Shaping a Minibinder for a Capnocytophaga DUF4303 Protein

A phenylalanine on a surface loop, its aromatic ring set among smaller and often polar neighbours, marked the binding site on the DUF4303 domain-containing protein from Capnocytophaga. Around it lay further loops and short helical stretches that mixed hydrophobic side chains with acidic ones. A minibinder of 71 residues was modelled against this surface. All structures and binding outcomes here were predictions from a modelled interface, not measurements.

The target sequence was: MKIDIRTEELTNLIYKCAKEAFLELFKNKEHYYYCVLLAPAEGYAPILSAWSFEALEREIPKHPKEEIWLYKWNFADSPYYAFGEEYFKPVQTLLDTYPNILDMEDDDQLEQEFQLRLLAMVQAMQKLDKEGIFSINQPREQIYINVECIPNDNSDVDRALLLNDAKNIQEWLKDNPKVDE

The starting binder sequence was: DRSEAEAILRAIPERTGISPDLYDRLQARVARIRSGRGIRRLSRVLARILRMFQNRRYTPRQLEVALEFLL

A model of the two together, with the target as the first chain:
């Protein structure tokens, strides 16, 4: 019961904050193909990242041609990395009232807390998607959305398939690097 | 084990080239962790970040951001 209440509370706050951030970003009317919330391994508030086709076209001339493949899905080198981080400050304030993952004494409790926070991010993205937020500037089938764990722990694929029609994200699935287990 | 996390941290500047400021902040972060299980989680995350660098499928900025997320 307490976990369910915290999950719902966190989901609703992330949804509200992310909606403001994405709507502000989308005012530039660019056509996005990548929109994510980044989930830090320590369970901190999500960080937005995104790529538009226009942003990628501006980035391409800055790099050798043989390195361009590194940027297409790159959460960190995007000009929109951490866009609207001020909108997410209330999420961190709420999370500061939650158990500190790194102070927990039980591995199962630690993992449960991380998974609670990850689920809240996923549910927030699902709510945004149902409202048509990711169809504003482009058809929904052109855009990959996700919650991505940083660093990569190979879990992103399961969430990608949950949040997107698989046929629409085949290029991301091919390009996504695997991490040795 | 705190000694394992500290050993991984000592390898970071040489293998990654991160700024001394980021390294110092990471050392301070590790020192504040009181839980043995928390230290083991951090050690696994740090090791994964170093493997990302060795994989050469990531840019230096992605590595830097992944490390900054630990702060």
């Amino acid at each position: 019961m307490k976990i369910d209440i915290r999950t719902e509370e966190l989901t609703n706050l992330i949804y509200k904050c992310a909606k403001e951030a994405f709507l502000e970003l989308f005012k530039n009317k660019e056509h996005y193909y990548y929109c994510v919330l980044l989930a830090p391994a320590e369970g901190y508030a999500p960080i937005l990242s995104a790529w538009s086709f226009e942003a990628l076209e501006r980035e391409i001339p800055k790099h050798p041609k043989e390195e361009i493949w590194l940027y297409k899905w790159n959460f960190a080198d995007s000009p929109y990395y951490a866009f609207g981080e001020e909108y997410f400050k209330p999420v961190q304030t709420l999370l500061d009232t939650y158990p500190n993952i790194l102070d927990m004494e039980d591995d199962d409790q630690l993992e449960q807390e991380f998974q609670l926070r990850l689920l809240a991010m996923v549910q927030a993205m699902q709510k945004l998607d149902k409202e048509g937020i990711f169809s504003i500037n482009q058809p929904r089938e052109q855009i990959y959305i996700n919650v991505e764990c940083i660093p990569n722990d190979n879990s992103d694929v399961d969430r990608a398939l949950l949040l997107n029609d698989a046929k629409n994200i085949q290029e991301w699935l091919k390009d996504n690097p695997k991490v040795d287990e | 084990d705190r000694s394992e996390a500290e050993a991984i941290l000592r390898a970071i500047p040489e293998r990654t080239g991160i700024s001394p400021d980021l390294y110092d902040r990471l050392q301070a972060r590790v020192a504040r962790i009181r839980s043995g299980r928390g230290i083991r989680r951090l050690s696994r995350v740090l090791a994964r970040i170093l493997r990302m660098f060795q994989n050469r499928r990531y840019t230096p900025r992605q590595l830097e951001v992944a490390l900054e997320f630990l702060l």

In the starting model, the binder's fourth helix lay against target Phe75, the loop phenylalanine, and against Ala76 and Tyr81. Its third helix ran from the acidic stretch around target Asp107 to target Pro151, and the loop joining these helices added hydrogen bonds. Each round mutated the best design so far, called the reference, and a variant replaced the reference only if it ranked higher.

Round 1 introduced L70F, and the variant ranked far lower than the starting design. Binder Leu70, at the end of the fourth helix, had rested against target Glu42. With phenylalanine there, the binder could not be placed reliably on the target, so no new contacts could be read. The modest contact made by leucine did not explain so large a fall.

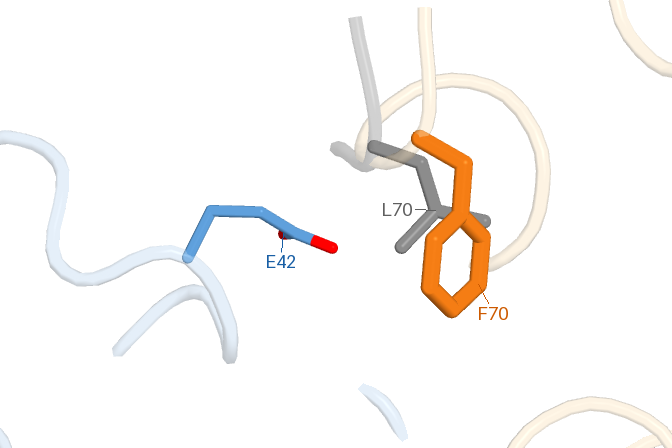
The L70F mutation beside target Glu42, with the old side chain in gray, the new one in orange and the target residue in blue. These views use one predicted model apiece and draw its polar contacts as dashes; the text goes by what most predictions agree on, which may be fewer bonds.

In round 2, V65D ranked far lower than the reference. Binder Val65, in the fourth helix, had nestled against target Phe75, Ala76 and Tyr81, whereas the aspartate variant yielded no dependable model of the complex. A charged carboxylate is costly to remove from water, and it probably suited this hydrophobic patch poorly, especially with target Asp77 nearby.

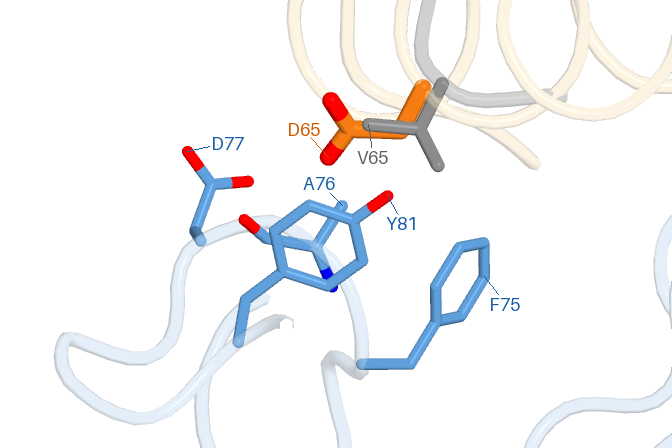
The V65D variant laid onto the reference pose, with target Phe75, Ala76, Asp77 and Tyr81.

Round 3 tested Q62Y, which ranked about level with the reference and was not kept. Binder Gln62, early in the fourth helix, had hydrogen bonded to target Asn74 and lain against Asn74, Phe75 and Ala76. Tyrosine kept the Phe75 contact but reached toward target Ile150 and bonded to the backbone of Asn152. Elsewhere, binder Tyr58 gained packing against target Asn152, while binder Arg48 left Pro151. One set of interactions appeared to have been traded for another of similar worth.

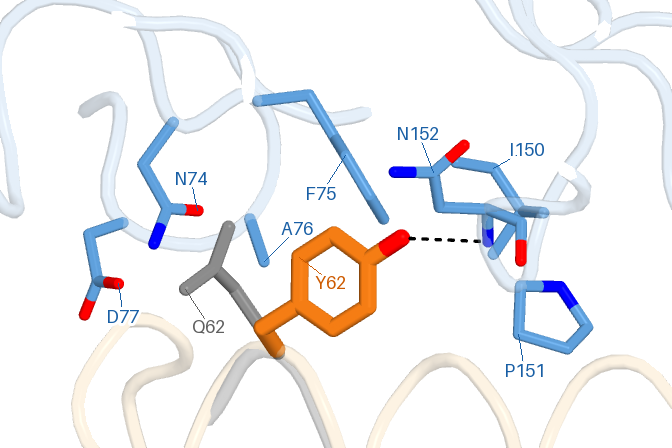
The Q62Y mutation among target residues including Asn74, Phe75, Ala76, Ile150 and Asn152.

The mutation in round 4, L70W, left the ranking essentially unchanged. Where leucine had met only target Glu42, tryptophan also reached Ala41 and Leu102, and its backbone formed a hydrogen bond to Glu42. Binder Arg48 and Tyr58 gained bonds to the backbone of target Asn152, but binder Met52 and Arg57 lost packing contacts, which may have offset the gains. Since this larger ring was tolerated, bulk alone could not explain the earlier phenylalanine result. Leu70 stayed.

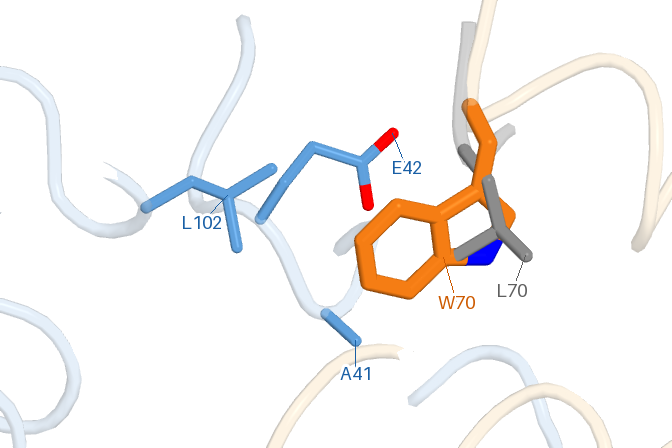
The L70W mutation with target Ala41, Glu42 and Leu102.

Round 5 combined Y58D and Q62M, and the pair ranked far lower. Binder Tyr58, in the loop before the fourth helix, had hydrogen bonded to target Asn152 and leaned on Pro177; aspartate made no lasting contact. Methionine preserved the packing of binder Gln62 but lacked its bond to target Asn74. The whole binder shifted, giving up contacts with target Tyr44 and Leu102 while forming others, including a salt bridge from its Arg48 to target Asp153. Because the Asn74 bond had been dispensable in round 3, the loss of tyrosine was the likelier cause, although neither mutation was tested alone.

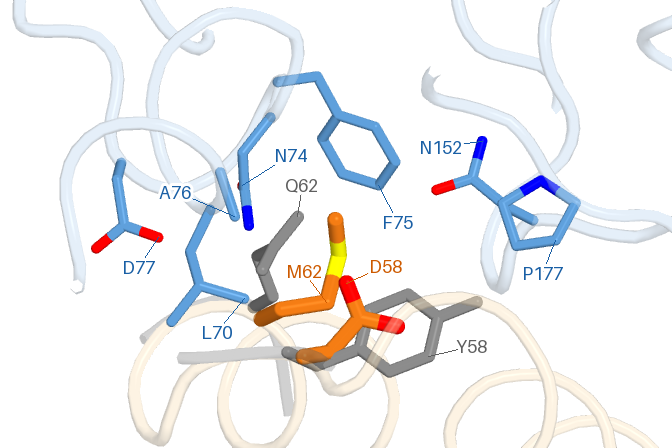
The Y58D and Q62M mutations with target residues including Asn74, Phe75, Ala76, Asn152 and Pro177.

In round 6, L71V ranked higher and became the new reference. Leu71, the binder's terminal residue, had only grazed target Tyr44, and valine made no persistent contact, so the site itself offered no explanation. Farther away, binder Arg48 and Tyr58 gained hydrogen bonds to the backbone of target Asn152, and Tyr58 moved its packing from target Pro177 to Phe75. Binder Met52 and Arg57 lost contact with target Pro151 and Trp69, respectively. The benefit may have been indirect, though similar rearrangements had brought no gain in round 4.

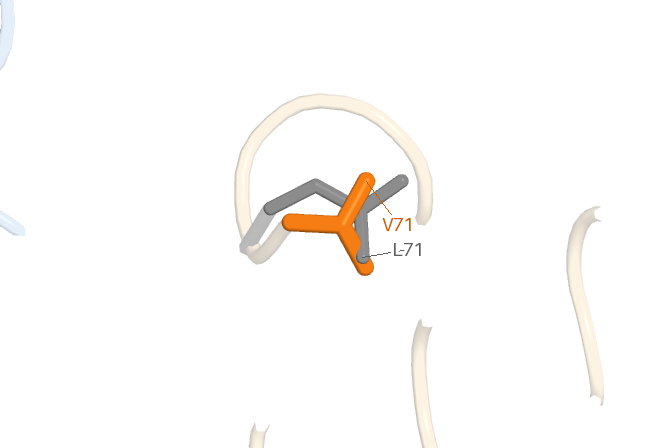
The L71V mutation, with no target residue close enough to be drawn.

Round 7 added R48L to the Val71 design, and the result ranked lower. Binder Arg48, in the third helix, had stretched across target Pro151 and Asp153 and bonded to the backbone of Asn152. Leucine retained only the proline contact. This suggested that the position benefited from both parts of arginine: a hydrocarbon stem for packing, and a positive, hydrogen-bonding tip suited to an acidic neighbourhood.

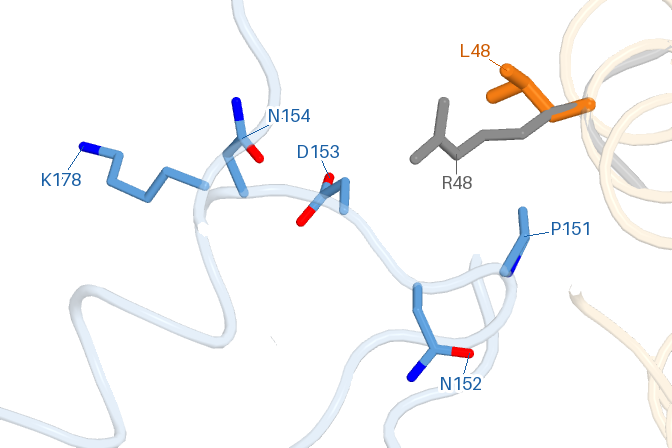
The R48L mutation with target Pro151, Asn152, Asp153, Asn154 and Lys178.

R48N and R56F came together in round 8 and ranked far lower than the reference. No trustworthy placement of the binder emerged. Asparagine is polar but short and uncharged, and probably could not reproduce the reach of binder Arg48 across target Pro151 to Asp153. Binder Arg56, in the loop, had only brushed target Trp69 and Leu70. Both mutations removed a positive charge near an acidic target, and their shares of the decline could not be separated.

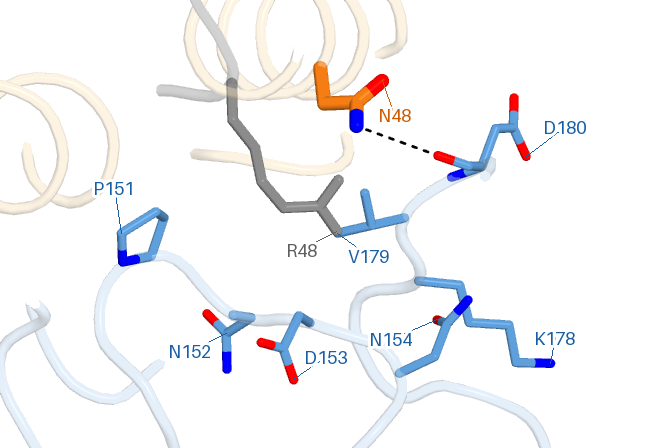
The R48N mutation with target residues including Pro151, Asn152, Asp153 and Val179.

Round 9 tried A66W, which ranked far lower. Binder Ala66, in the fourth helix, had scarcely reached target Ile150. Tryptophan pressed against target Phe75, Ile150, Pro151 and Asn152 and hydrogen bonded to the last of these. At the other end of the interface, however, binder Ile33 and Ser35 lost their hold on target Leu102, Asp103 and Met104. The large ring may have acted as a wedge, improving local packing at the expense of the overall fit.

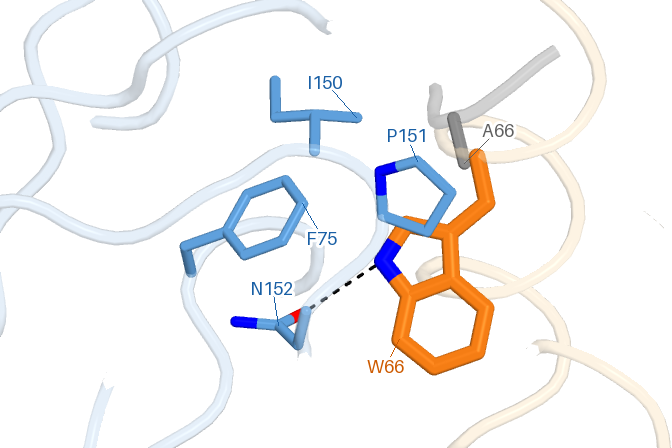
The A66W mutation with target Phe75, Ile150, Pro151 and Asn152.

Round 10 paired R37A with M52L; the variant ranked higher, and both mutations joined Val71 in the reference. Binder Arg37, at the start of the third helix, had formed a salt bridge with target Asp107 and a hydrogen bond to the backbone of Glu105. Alanine simply sat against target Asp106 and Asp107. Near the other end of that helix, Met52 had made only a glancing contact with target Asn152, whereas leucine found a hydrophobic partner in Val179.

Binder Arg41 also gained packing against target Leu102 and Phe114 and a salt bridge with Glu111, while binder Arg29 lost its bond to target Tyr44. Better seating of the third helix plausibly outweighed the lost polar contacts, but neither mutation could be credited alone.

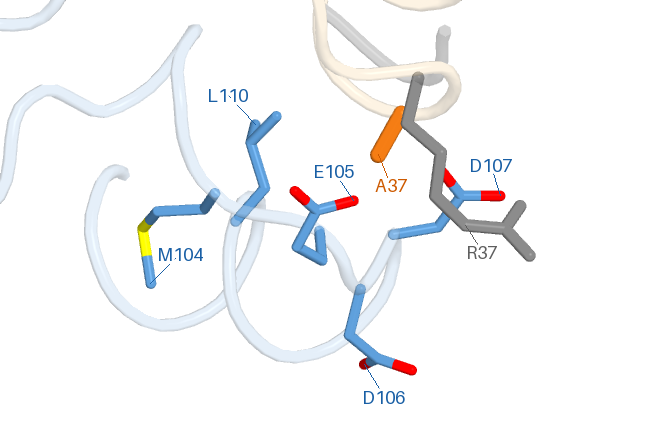
The R37A mutation with target Met104, Glu105, Asp106, Asp107 and Leu110.

With A66M, in round 11, the design ranked lower than the updated reference. Methionine extended beyond alanine's faint contact with target Ile150 to pack against Phe75, Ile150 and Pro151. Binder Tyr58, meanwhile, lost its packing against target Phe75 and its hydrogen bonds to Asn152, and new contacts from binder Ala37 and Arg57 evidently did not compensate. As with tryptophan, a larger side chain here seemed to displace more useful interactions.

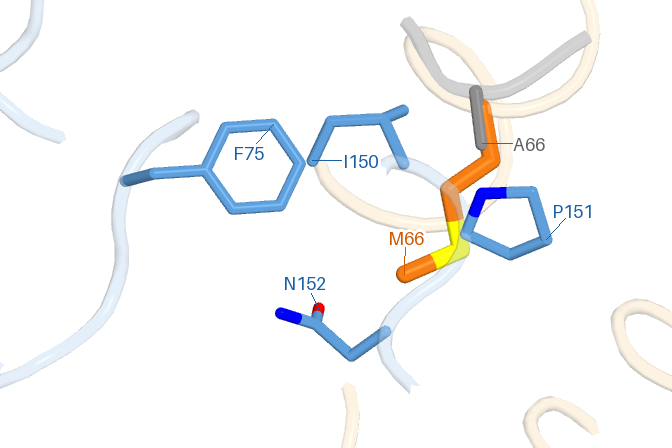
The A66M mutation with target Phe75, Ile150, Pro151 and Asn152.

Round 12 brought V45R and L70A, which together ranked lower. In the middle of the third helix, arginine kept valine's contacts with target Ala41 and Pro151 and added a salt bridge to Glu42. Binder Arg29 lost its own bridge to that glutamate, so the new pairing may merely have replaced an existing one. Binder Ser35 and Ala37 also lost packing against target Asp103 and Asp106. Binder Leu70 had only skimmed target Ala41 and Glu42 in this reference, and alanine stayed faintly in touch with Glu42. Either mutation could have contributed to the decline.

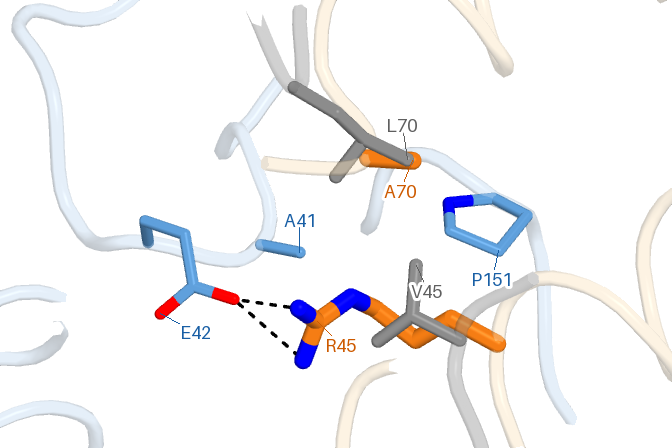
The V45R and L70A mutations with target Ala41, Glu42 and Pro151.

In round 13, I49S with F69H ranked about the same as the reference and was not adopted. Binder Ile49, in the third helix, had packed against target Pro151, which serine hardly reached. Binder Phe69, in the fourth helix, had occupied a hydrophobic patch formed by target Pro40, Ile47, Tyr81 and Ile150. Histidine kept the Ile47 contact and hydrogen bonded to Tyr81, so its polar ring may have recovered through bonding what it gave up in packing.

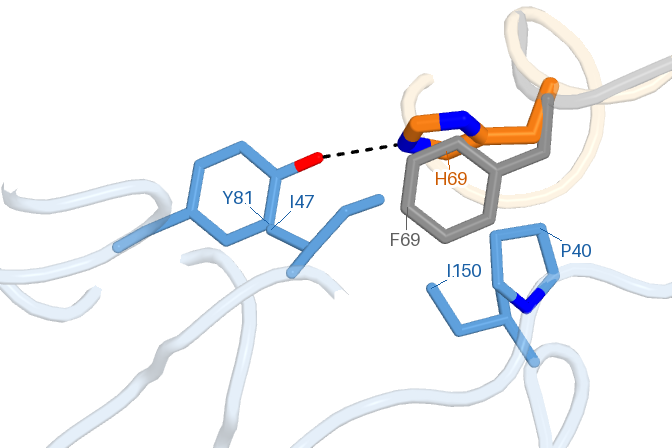
The F69H mutation with target Pro40, Ile47, Tyr81 and Ile150.

Round 14 tested G38V and R56G, which together moved the ranking neither clearly higher nor lower. Binder Gly38, in the third helix, had lain at the fringe of target Leu102, Met104 and Leu110. Valine made a firm contact with Leu102, but binder Arg41 lost its contact with the same residue, suggesting another even exchange. At binder position 56, glycine was as marginal to target Trp69 and Leu70 as arginine had been. The reference was retained.

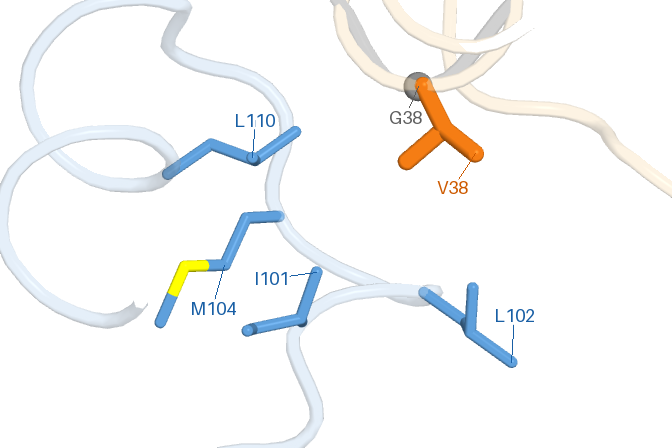
The G38V mutation with target Ile101, Leu102, Met104 and Leu110.

Round 15 combined I39L with F69H, and the variant ranked on a par with the reference, which stayed in place. Neither isoleucine nor leucine at position 39 of the third helix engaged the target consistently. Histidine again exchanged the broad packing of binder Phe69 for contact with target Ile47 and a hydrogen bond to Tyr81. The same outcome with a different companion mutation supported the inference that histidine was tolerated here.

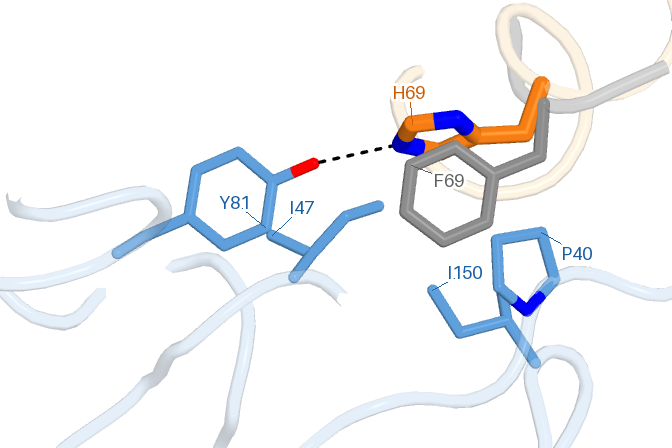
The F69H mutation beside target Pro40, Ile47, Tyr81 and Ile150.

The best design overall was the reference established in round 10, carrying R37A, M52L and L71V. It ranked far higher than the starting design, and its interface was predicted with confidence.

Its sequence was: DRSEAEAILRAIPERTGISPDLYDRLQARVARIRSGAGIRRLSRVLARILRLFQNRRYTPRQLEVALEFLV

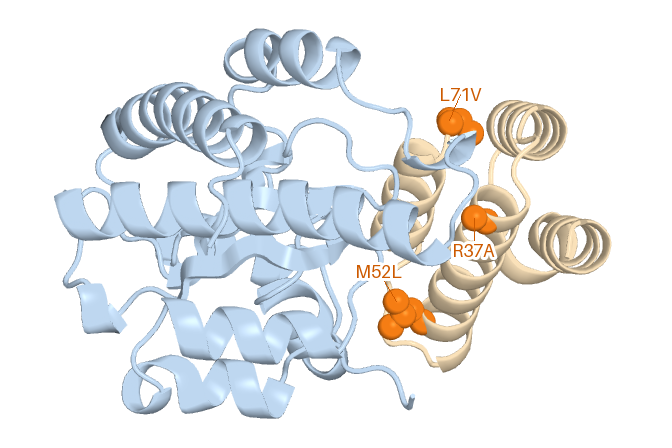
The whole final complex, with the target in pale blue, the binder in pale orange and the side chains that differ from the start as orange spheres.

Taken together, the predictions favored a binder that met target Phe75 and Tyr81 with a compact hydrophobic residue at position 65 and a ring at 69, either phenylalanine or histidine. Beside them, position 66 did best as a small alanine, while 62 accepted glutamine or tyrosine, both able to pack and hydrogen bond. The target's Pro151 to Asp153 loop was best served by binder Tyr58 and the long, positive Arg48, with Val45 against the proline. In the best model, binder Arg41 linked target Glu111 with the hydrophobic residues around Leu102, and binder Thr59 bonded to target Asn74 and Asp77, although neither position was mutated. Binder Ala37 and Leu52 were favored as a pair, and Val71 without a clear structural reason.

The predictions disfavored a negative charge at binder position 65, bulk at 66, a shorter uncharged side chain at 48 and phenylalanine at 70, as well as the pairs that included Asp58 or Arg45. New local contacts tended to bring no predicted benefit when they cost the binder its hold elsewhere on the target.